# Mutational analysis of a nanobody designed against a Marinomonas DUF4250 protein

Target, a DUF4250 domain-containing protein from Marinomonas: MNLNNQNIASMDINMLFSIINLKLRNDFSSLSSLCASFEIDEQRLIERLKSGGFHFETKENQFKRDSL

Starting binder, a nanobody (VHH) of 118 residues: QVKLEESGGGLVQAGGSLRLSCAASGRTFSKYTMGWFRQTPGKERELVAAINPGGGPAVYADSVKGRFTISRDNAKSTVYLQMNSLKPEDTAVYYCAAWNSEYGATYWGPGTQVTVSS

Predicted structure:
Amino acid sequence: MNLNNQNIASMDINMLFSIINLKLRNDFSSLSSLCASFEIDEQRLIERLKSGGFHFETKENQFKRDSL
Amino acid sequence: QVKLEESGGGLVQAGGSLRLSCAASGRTFSKYTMGWFRQTPGKERELVAAINPGGGPAVYADSVKGRFTISRDNAKSTVYLQMNSLKPEDTAVYYCAAWNSEYGATYWGPGTQVTVSS
């Protein structure tokens, strides 16, 4: 499945969280490299996941669920 | 800690159908996102379909939308891929995968060959 700016915006947010974290865990060492590979706007991705209650943790190279 | 085993692969003529099954053993199947990937020689594994542990809408690769359906049965610890209207381009090794959205390793089955003849 190819990620792009359109499906980043429309995919179910919990599925987006699952797929992005899978790719960061297995295929990409940074969020920027993932976004460059799929030609995705990094800030749009961060903001989309933020709207669902997720934030990026650079130390772990993963999005994490916000507290509360 | 999760073992995955695919079944249901084989040889089928174009236009035919197959149903893949992936049996999971080990703890807590119900907390994993499940997916089907496929790989042809010389290419990277492609996510074909995925389904989250709580249900919700599945996601599909554009090339299989309308033809393939992923489903899961948490009571049986099993995920399925119903593949209809098969094309020669669907020929690949199909892998079942399990992962948690927040942490941990990805678990993979050994794969099952699907071959679609014209």
């Amino acid at each position: 499945m190819n990620l792009n700016n359109q499906n980043i915006a429309s995919m179910d947010i919990n599925m987006l969280f699952s797929i992005i974290n899978l790719k960061l865990r297995n295929d990409f060492s940074s969020l920027s490299s993932l976004c460059a590979s799929f030609e995705i706007d990094e800030q749009r991705l961060i903001e989309r996941l933020k709207s669902g209650g997720f934030h990026f943790e650079t130390k772990e190279n993963q999005f994490k669920r916000d507290s509360l | 800690q999760v073992k995955l085993e695919e079944s249901g692969g084989g040889l089928v003529q174009a236009g035919g159908s197959l149903r893949l099954s992936c049996a999971a053993s080990g703890r807590t199947f119900s907390k994993y996102t499940m997916g089907w990937f496929r790989q042809t020689p010389g290419k990277e594994r492609e996510l074909v379909a995925a389904i989250n542990p709580g249900g919700g809408p599945a996601v599909y690769a554009d090339s299989v939308k309308g033809r393939f359906t992923i489903s899961r049965d948490n009571a049986k610890s099993t995920v399925y891929l119903q593949m209809n209207s098969l094309k020669p381009e669907d020929t690949a090794v199909y892998y079942c995968a399990a992962w948690n959205s927040e942490y941990g390793a990805t678990y993979w089955g050994p794969g099952t060959q699907v071959t679609v003849s014209s």

The site centres on a helical stretch of the target that presents M15, F17, S18, I19, N21, L22, R25 and N26. Around it lie the target's loop residues M1, M11 and D12 and its strand residues K64 and R65. All structures here are computed models of target and binder, and the binding outcomes are predictions drawn from them, not measurements. Residues are numbered sequentially along each chain, without an antibody numbering scheme.

In the starting design, CDR3 lies along the target helix from F17 to N26 and reaches target R65. CDR2 meets target D12, N14 and M15, CDR1 hydrogen-bonds to target S18, and the binder's framework residues L47 and A61 rest against target M1. Each candidate is built from the best design so far, called the template, and is compared with it.

## CDR3 beside target R65

E102D scores above the starting design. The binder's glutamate lies against target F17 and forms a salt bridge with target R65. Aspartate, shorter by one methylene, keeps both interactions and also packs against R65. The shorter, less flexible side chain may hold the charge pair more snugly. This candidate becomes the template.

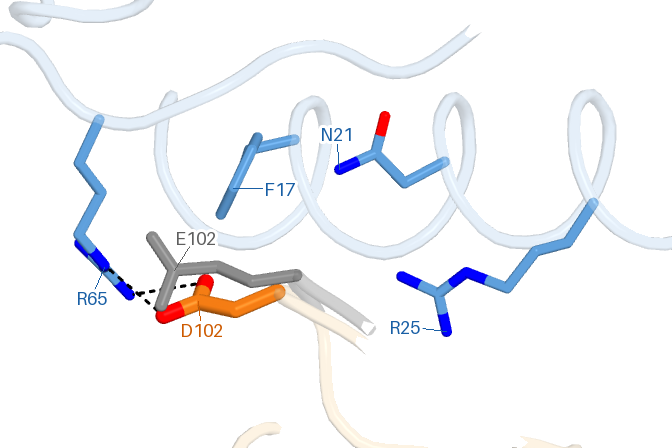
E102D with target F17, N21, R25 and R65, showing the old side chain in gray, the new one in orange and target residues in blue. Dashes in these pictures mark polar contacts in a single prediction; the discussion ignores those that don't recur across predictions.

D102W is predicted to weaken binding greatly. Tryptophan still contacts target F17, but its neutral ring cannot replace the salt bridge to target R65. Binder N52 also loses its hydrogen bonds to target N14 and S18, and binder S101 loses its backbone bond to target R25. A new bond from binder W99 to target S18 is apparently too little compensation, and D102 stays.

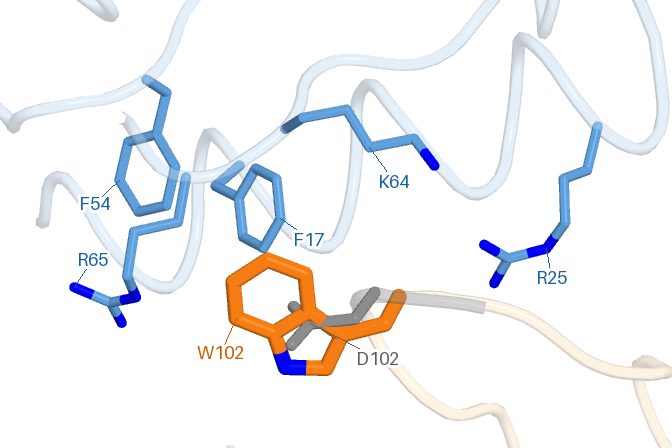
D102W with target F17, R25, F54, K64 and R65.

## CDR2 and the target's methionines

I51L scores level with the template. Isoleucine and leucine both only graze target M15, so exchanging these similar hydrophobic residues changes little locally. A contact appears between binder F37 and target L22 without evident benefit, and the mutation is not kept.

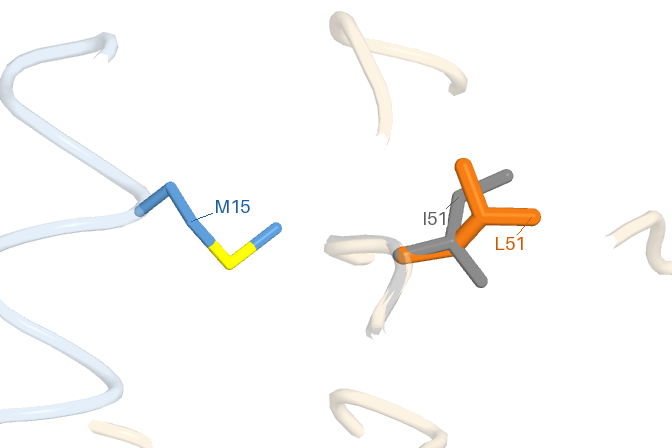
I51L beside target M15.

P57T+Y103G is predicted to strengthen binding. Threonine rests against target D12 as proline does, and position 103 in CDR3 only brushes target R25, with or without its ring. Elsewhere, binder W99 gains a hydrogen bond to target S18, while binder A50 and N52 ease away from target M15 and N52 loses its bond to the backbone of target N14. These mixed changes do not clearly explain the gain, and neither mutation can be credited alone. Both enter the template alongside D102.

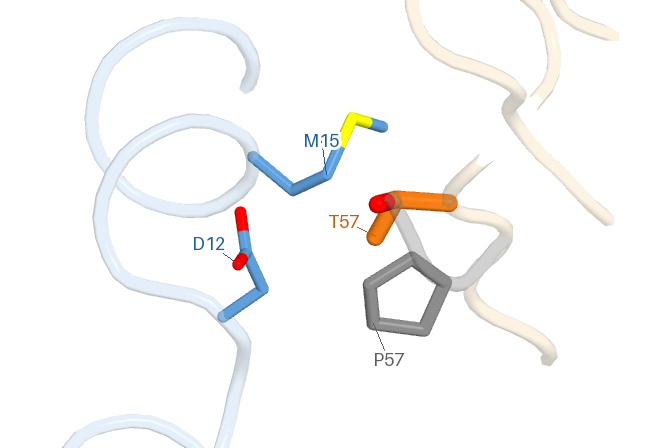
P57T with target D12 and M15.

N52W scores below the new template. The asparagine now has only marginal contact with target M15, whereas tryptophan lies against both N14 and M15 of the target. The added contact does not account for the drop, though the large ring may be awkward to accommodate here. The template keeps N52.

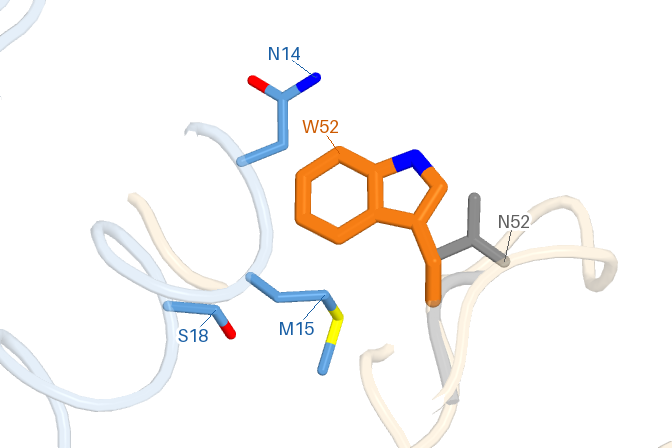
N52W with target N14, M15 and S18.

V59Y is predicted to be very harmful. The binder's valine sits among target M1, M11 and M15, a hydrophobic cluster suited to a compact aliphatic group. Tyrosine keeps M11 and M15 and reaches target I19, but gives up M1. Binder L47 also loses its packing and its backbone-to-backbone hydrogen bond with target M1. The ring probably displaces the target's N-terminal residue from the framework, and V59 is retained.

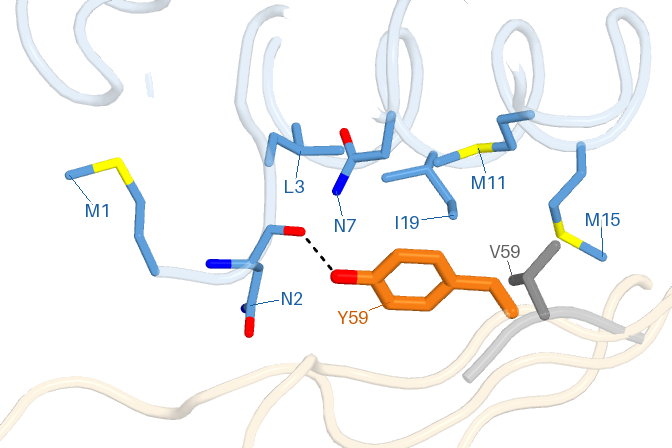
V59Y and surrounding target residues, including M1, M11, M15 and I19.

## CDR3 along the target helix

S101N scores far below the template. The binder's serine fits against target F17 and S18, hydrogen-bonds to S18, and uses its backbone to bond to target N21 and R25. Asparagine preserves the F17 and S18 interactions but loses the backbone bonds. This suggests that serine's small size lets the main chain of the loop settle against the helix. S101 stays.

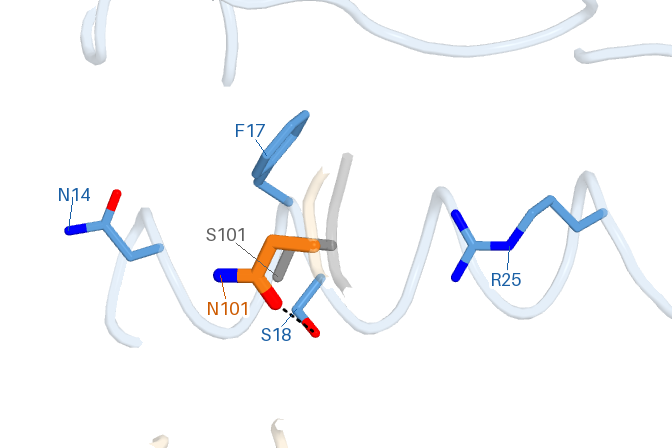
S101N with target N14, F17, S18 and R25.

With D102R, binding is predicted to weaken. The salt bridge to target R65 gives way to a contact with target F17, and neighbouring binder S101 loses its hydrogen bond to target S18. As with tryptophan, touching F17 seems a poor substitute for a negative charge facing R65. The aspartate is retained.

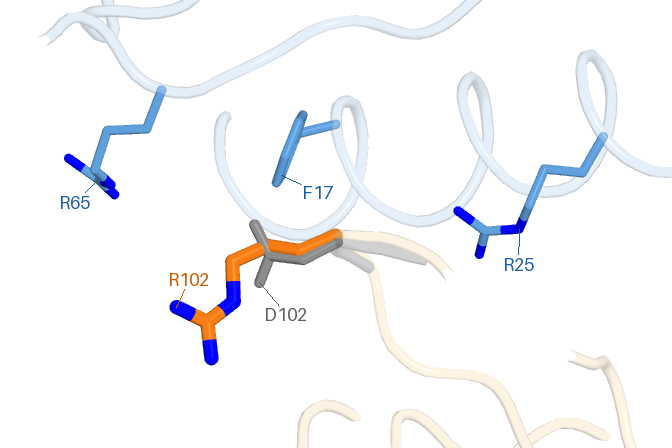
D102R with target F17, R25 and R65.

S101Y+T106S falls far below the template. Tyrosine contacts target N14 and F17 and hydrogen-bonds to N14, but the backbone at 101 now bonds to target S18 instead of N21 and R25. Serine at 106 keeps threonine's hydrogen bond to target N26 but, lacking the methyl group, loses the packing against target L22.

Nearby, binder N100 loses its backbone bond to target R25, and binder D102 trades its salt bridge for a backbone bond to target N21. Binder T33 gains contact with target M15. The pattern suggests that CDR3 is reseated less favorably, although the cost cannot be divided between the mutations. Neither is kept.

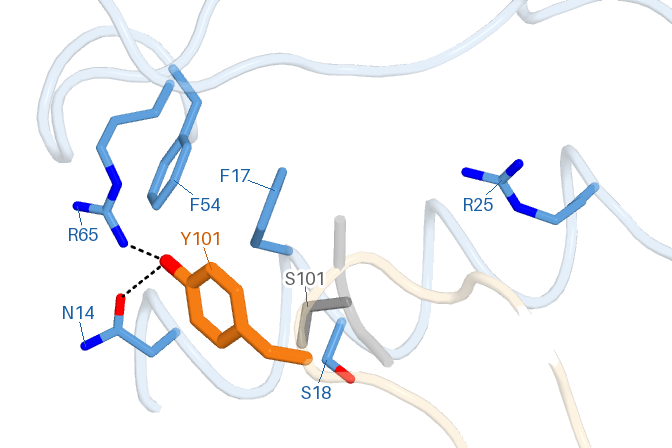
S101Y with target N14, F17, S18, R25, F54 and R65.

N52E+T106I is predicted to be harmful. Glutamate at 52, like asparagine, hardly reaches target M15. Isoleucine at 106 lies against target L22 and N26 but has no hydroxyl to hydrogen-bond with N26, while binder G104 gains a backbone bond to target R25. Loss of the N26 bond is a plausible cause, though the new charge at 52 may also contribute. The template is unchanged.

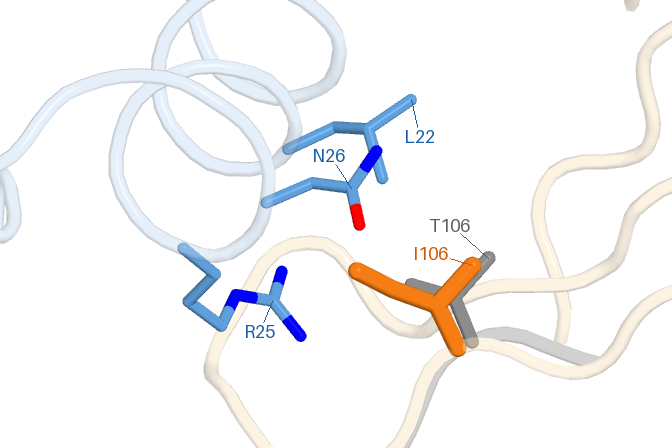
T106I with target L22, R25 and N26.

## Around target M15 and S18

A50F scores far below the template. The binder's alanine makes only glancing contact with target M15. The phenylalanine candidate cannot be placed reliably on the target, so its contacts are unknown. One possibility is that the space over M15 admits a methyl group but not a ring. A50 stays.

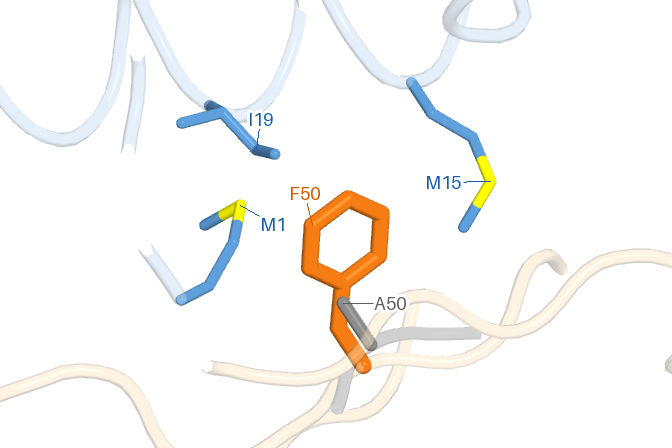
A50F with target M1, M15 and I19.

W99N is predicted to weaken binding sharply. In the template, tryptophan lies against target L22 and hydrogen-bonds to target S18, including its backbone. The candidate yields no dependable model of the complex. Asparagine can donate hydrogen bonds, but it probably lacks the reach and broad nonpolar face that let the indole serve both target residues. W99 is retained.

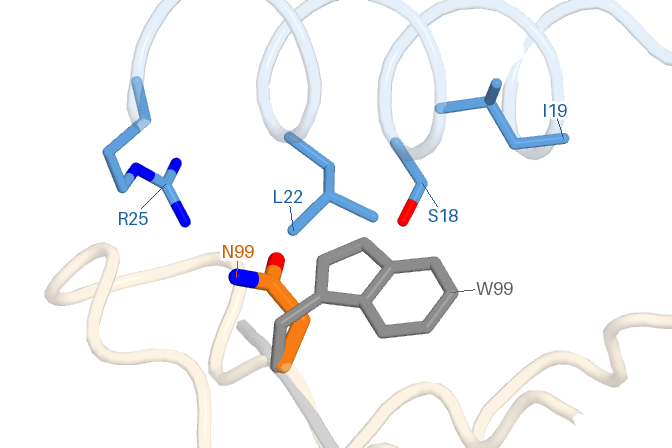
W99N laid onto the template's pose, with target S18, I19, L22 and R25.

I51Y scores below the template. Tyrosine, like isoleucine, only skims target M15, while its binder neighbours A50 and N52 come into closer contact with that methionine. Nothing in these contacts explains the decline. Since leucine is tolerated here, the larger ring may disturb the nanobody's own packing. The mutation is dropped.

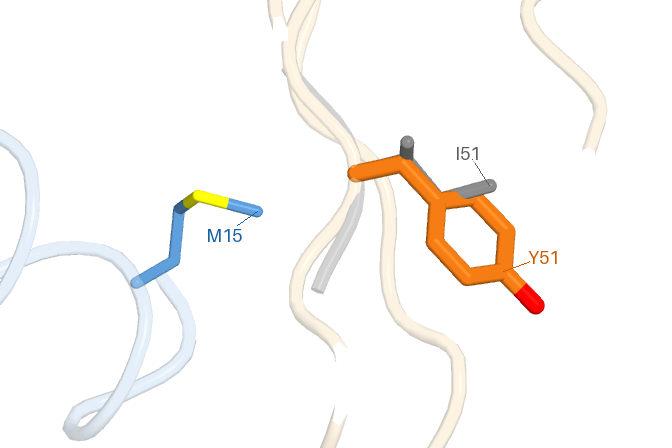
I51Y beside target M15.

T33A+G104R is predicted to be strongly harmful. Alanine cannot make threonine's hydrogen bond to target S18 and instead meets target D12 and M15. At 104, a glycine that lightly touches target R25 becomes an arginine close to target R65, bringing positive charges together.

The whole binder shifts. Its A50 gains contact with target M15, and its N52 with target S10 and M11. Meanwhile, binder L47 loses its backbone bond to target M1, and binder T57 and V59 part from target D12 and M11, respectively. Either the missing hydroxyl or charge repulsion could drive the change, and neither mutation is carried forward.

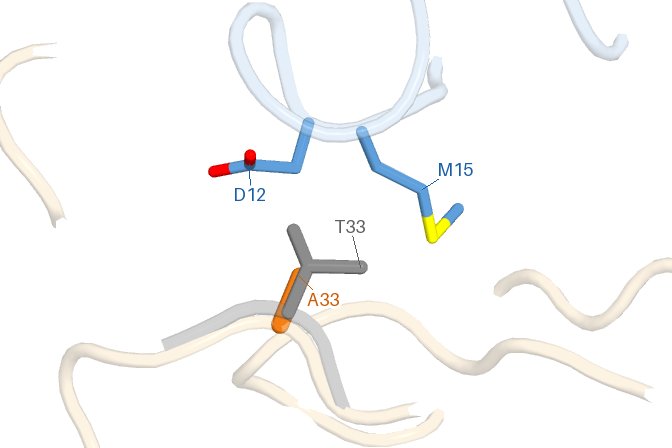
T33A with target D12 and M15, the old binder laid onto the new pose.

## The CDR3 and CDR2 sides of the site

N100D is predicted to be harmless, but no improvement. Both residues hydrogen-bond to target R25 through the binder's backbone, which probably explains why this side-chain exchange matters little. Binder D102 adds packing against target R65 with no clear effect. The template keeps N100.

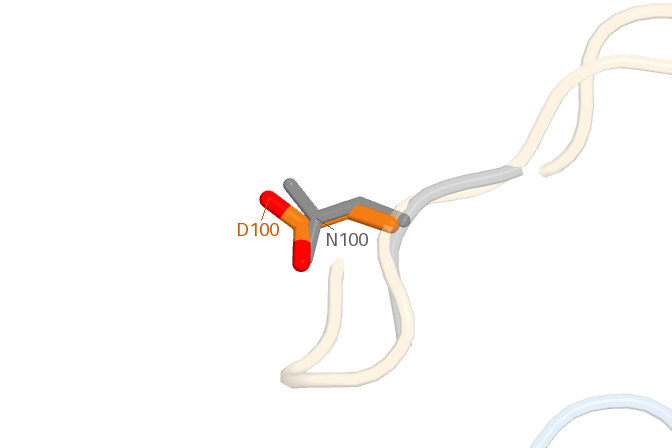
N100D, with no target residue close enough to be drawn.

W99N+D102E scores far below the template. The mutations remove the tryptophan that engages target S18 and L22 and lengthen the acid that pairs with target R65. The modelled placement is too uncertain for new contacts to be read. W99N alone already causes a large drop, and returning to the starting glutamate does not rescue it. Both mutations are discarded.

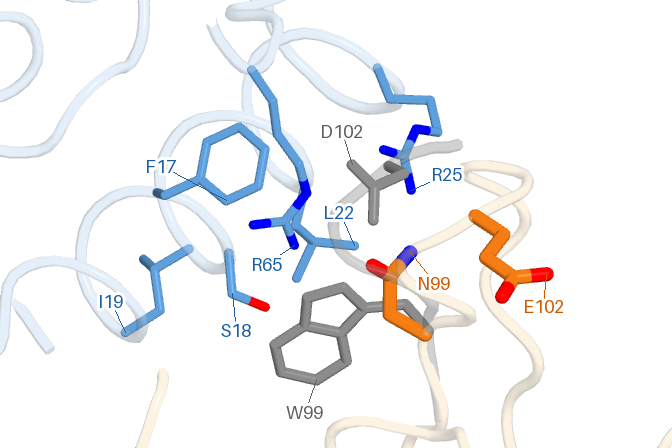
W99N+D102E laid onto the template's pose, with target F17, S18, I19, L22, R25 and R65.

For I51Q+N52W, the prediction is much weaker binding. Position 51 remains at the fringe of target M15, tryptophan at 52 again adds contact with target N14 and M15, and binder D102 gains packing against target R65. These contacts leave the loss unexplained. It exceeds that of N52W alone, suggesting that a polar residue at 51 adds a cost in this setting, perhaps by unsettling CDR2. The template stands.

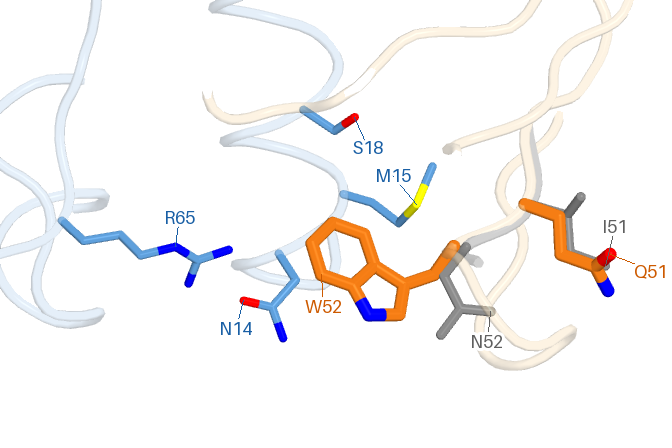
I51Q+N52W with target N14, M15, S18 and R65.

T57I scores about the same as the template. Both branched side chains rest against target D12, and binder T33 picks up contact with target M15. Threonine's hydroxyl therefore appears dispensable, but isoleucine offers no advantage and is not adopted.

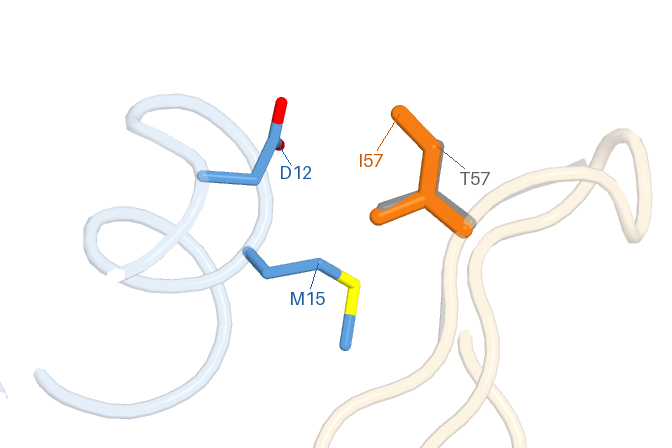
T57I with target D12 and M15.

S101Q+D102H is predicted to weaken binding. Glutamine keeps the packing against target F17 and S18 and the backbone bond to target N21, but loses the hydrogen bonds to target S18 and R25. Histidine contacts target F17 and forms no salt bridge with target R65. Either mutation could be responsible, and neither is kept. The drop is smaller than for S101N, so size alone does not set the penalty at 101, and preserving the N21 bond may soften it.

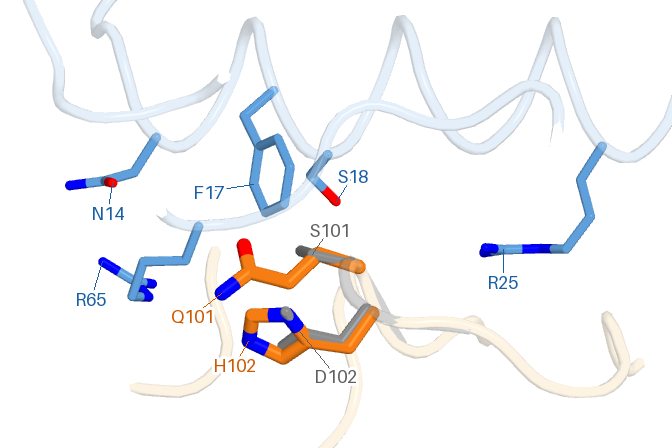
S101Q+D102H with target N14, F17, S18, R25 and R65.

## The interface as a whole

The best design carries P57T+E102D+Y103G. It scores far above the starting nanobody, and its interface is predicted with confidence.

Its sequence is: QVKLEESGGGLVQAGGSLRLSCAASGRTFSKYTMGWFRQTPGKERELVAAINPGGGTAVYADSVKGRFTISRDNAKSTVYLQMNSLKPEDTAVYYCAAWNSDGGATYWGPGTQVTVSS

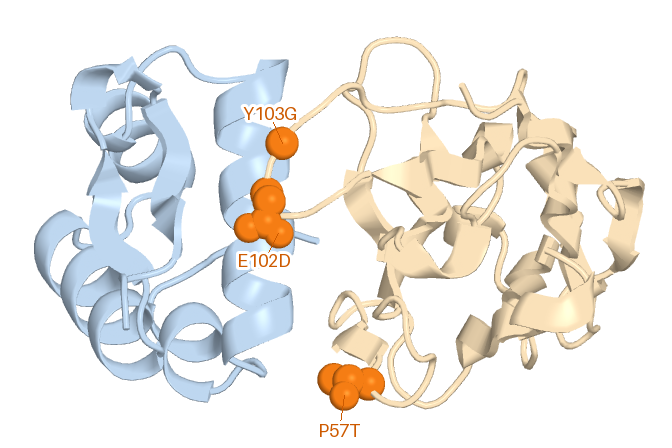
The whole final complex, with the target in pale blue, the binder in pale orange and the side chains that differ from the start as orange spheres.

The predictions favor a CDR3 that fits closely along the target helix. They prefer tryptophan at binder position 99 to engage target S18 and L22, and serine at 101, where the backbone bonds to target N21 and R25. At 102 they favor an acid facing target R65, with aspartate ahead of glutamate. Binder T33 and T106 offer hydroxyls to target S18 and N26 and appear worth keeping, although that evidence comes only from paired mutations.

On the other side of the site, the models favor a compact hydrophobic residue at binder position 59, among target M1, M11 and M15, leaving framework L47 and A61 in contact with M1. Binder position 50 is best left small, 51 aliphatic and 52 as asparagine. T57 and G103 are favored as a pair, and there is some freedom to use leucine at 51, isoleucine at 57 or aspartate at 100.

The predictions argue against aromatic bulk at binder positions 50, 51, 52 and 59, larger residues at 101, loss of the negative charge at 102, and probably any positive charge near target R65. Added contact alone is an unreliable guide: the favored binder preserves its backbone hydrogen bonds and salt bridge, with side chains sized to let them form.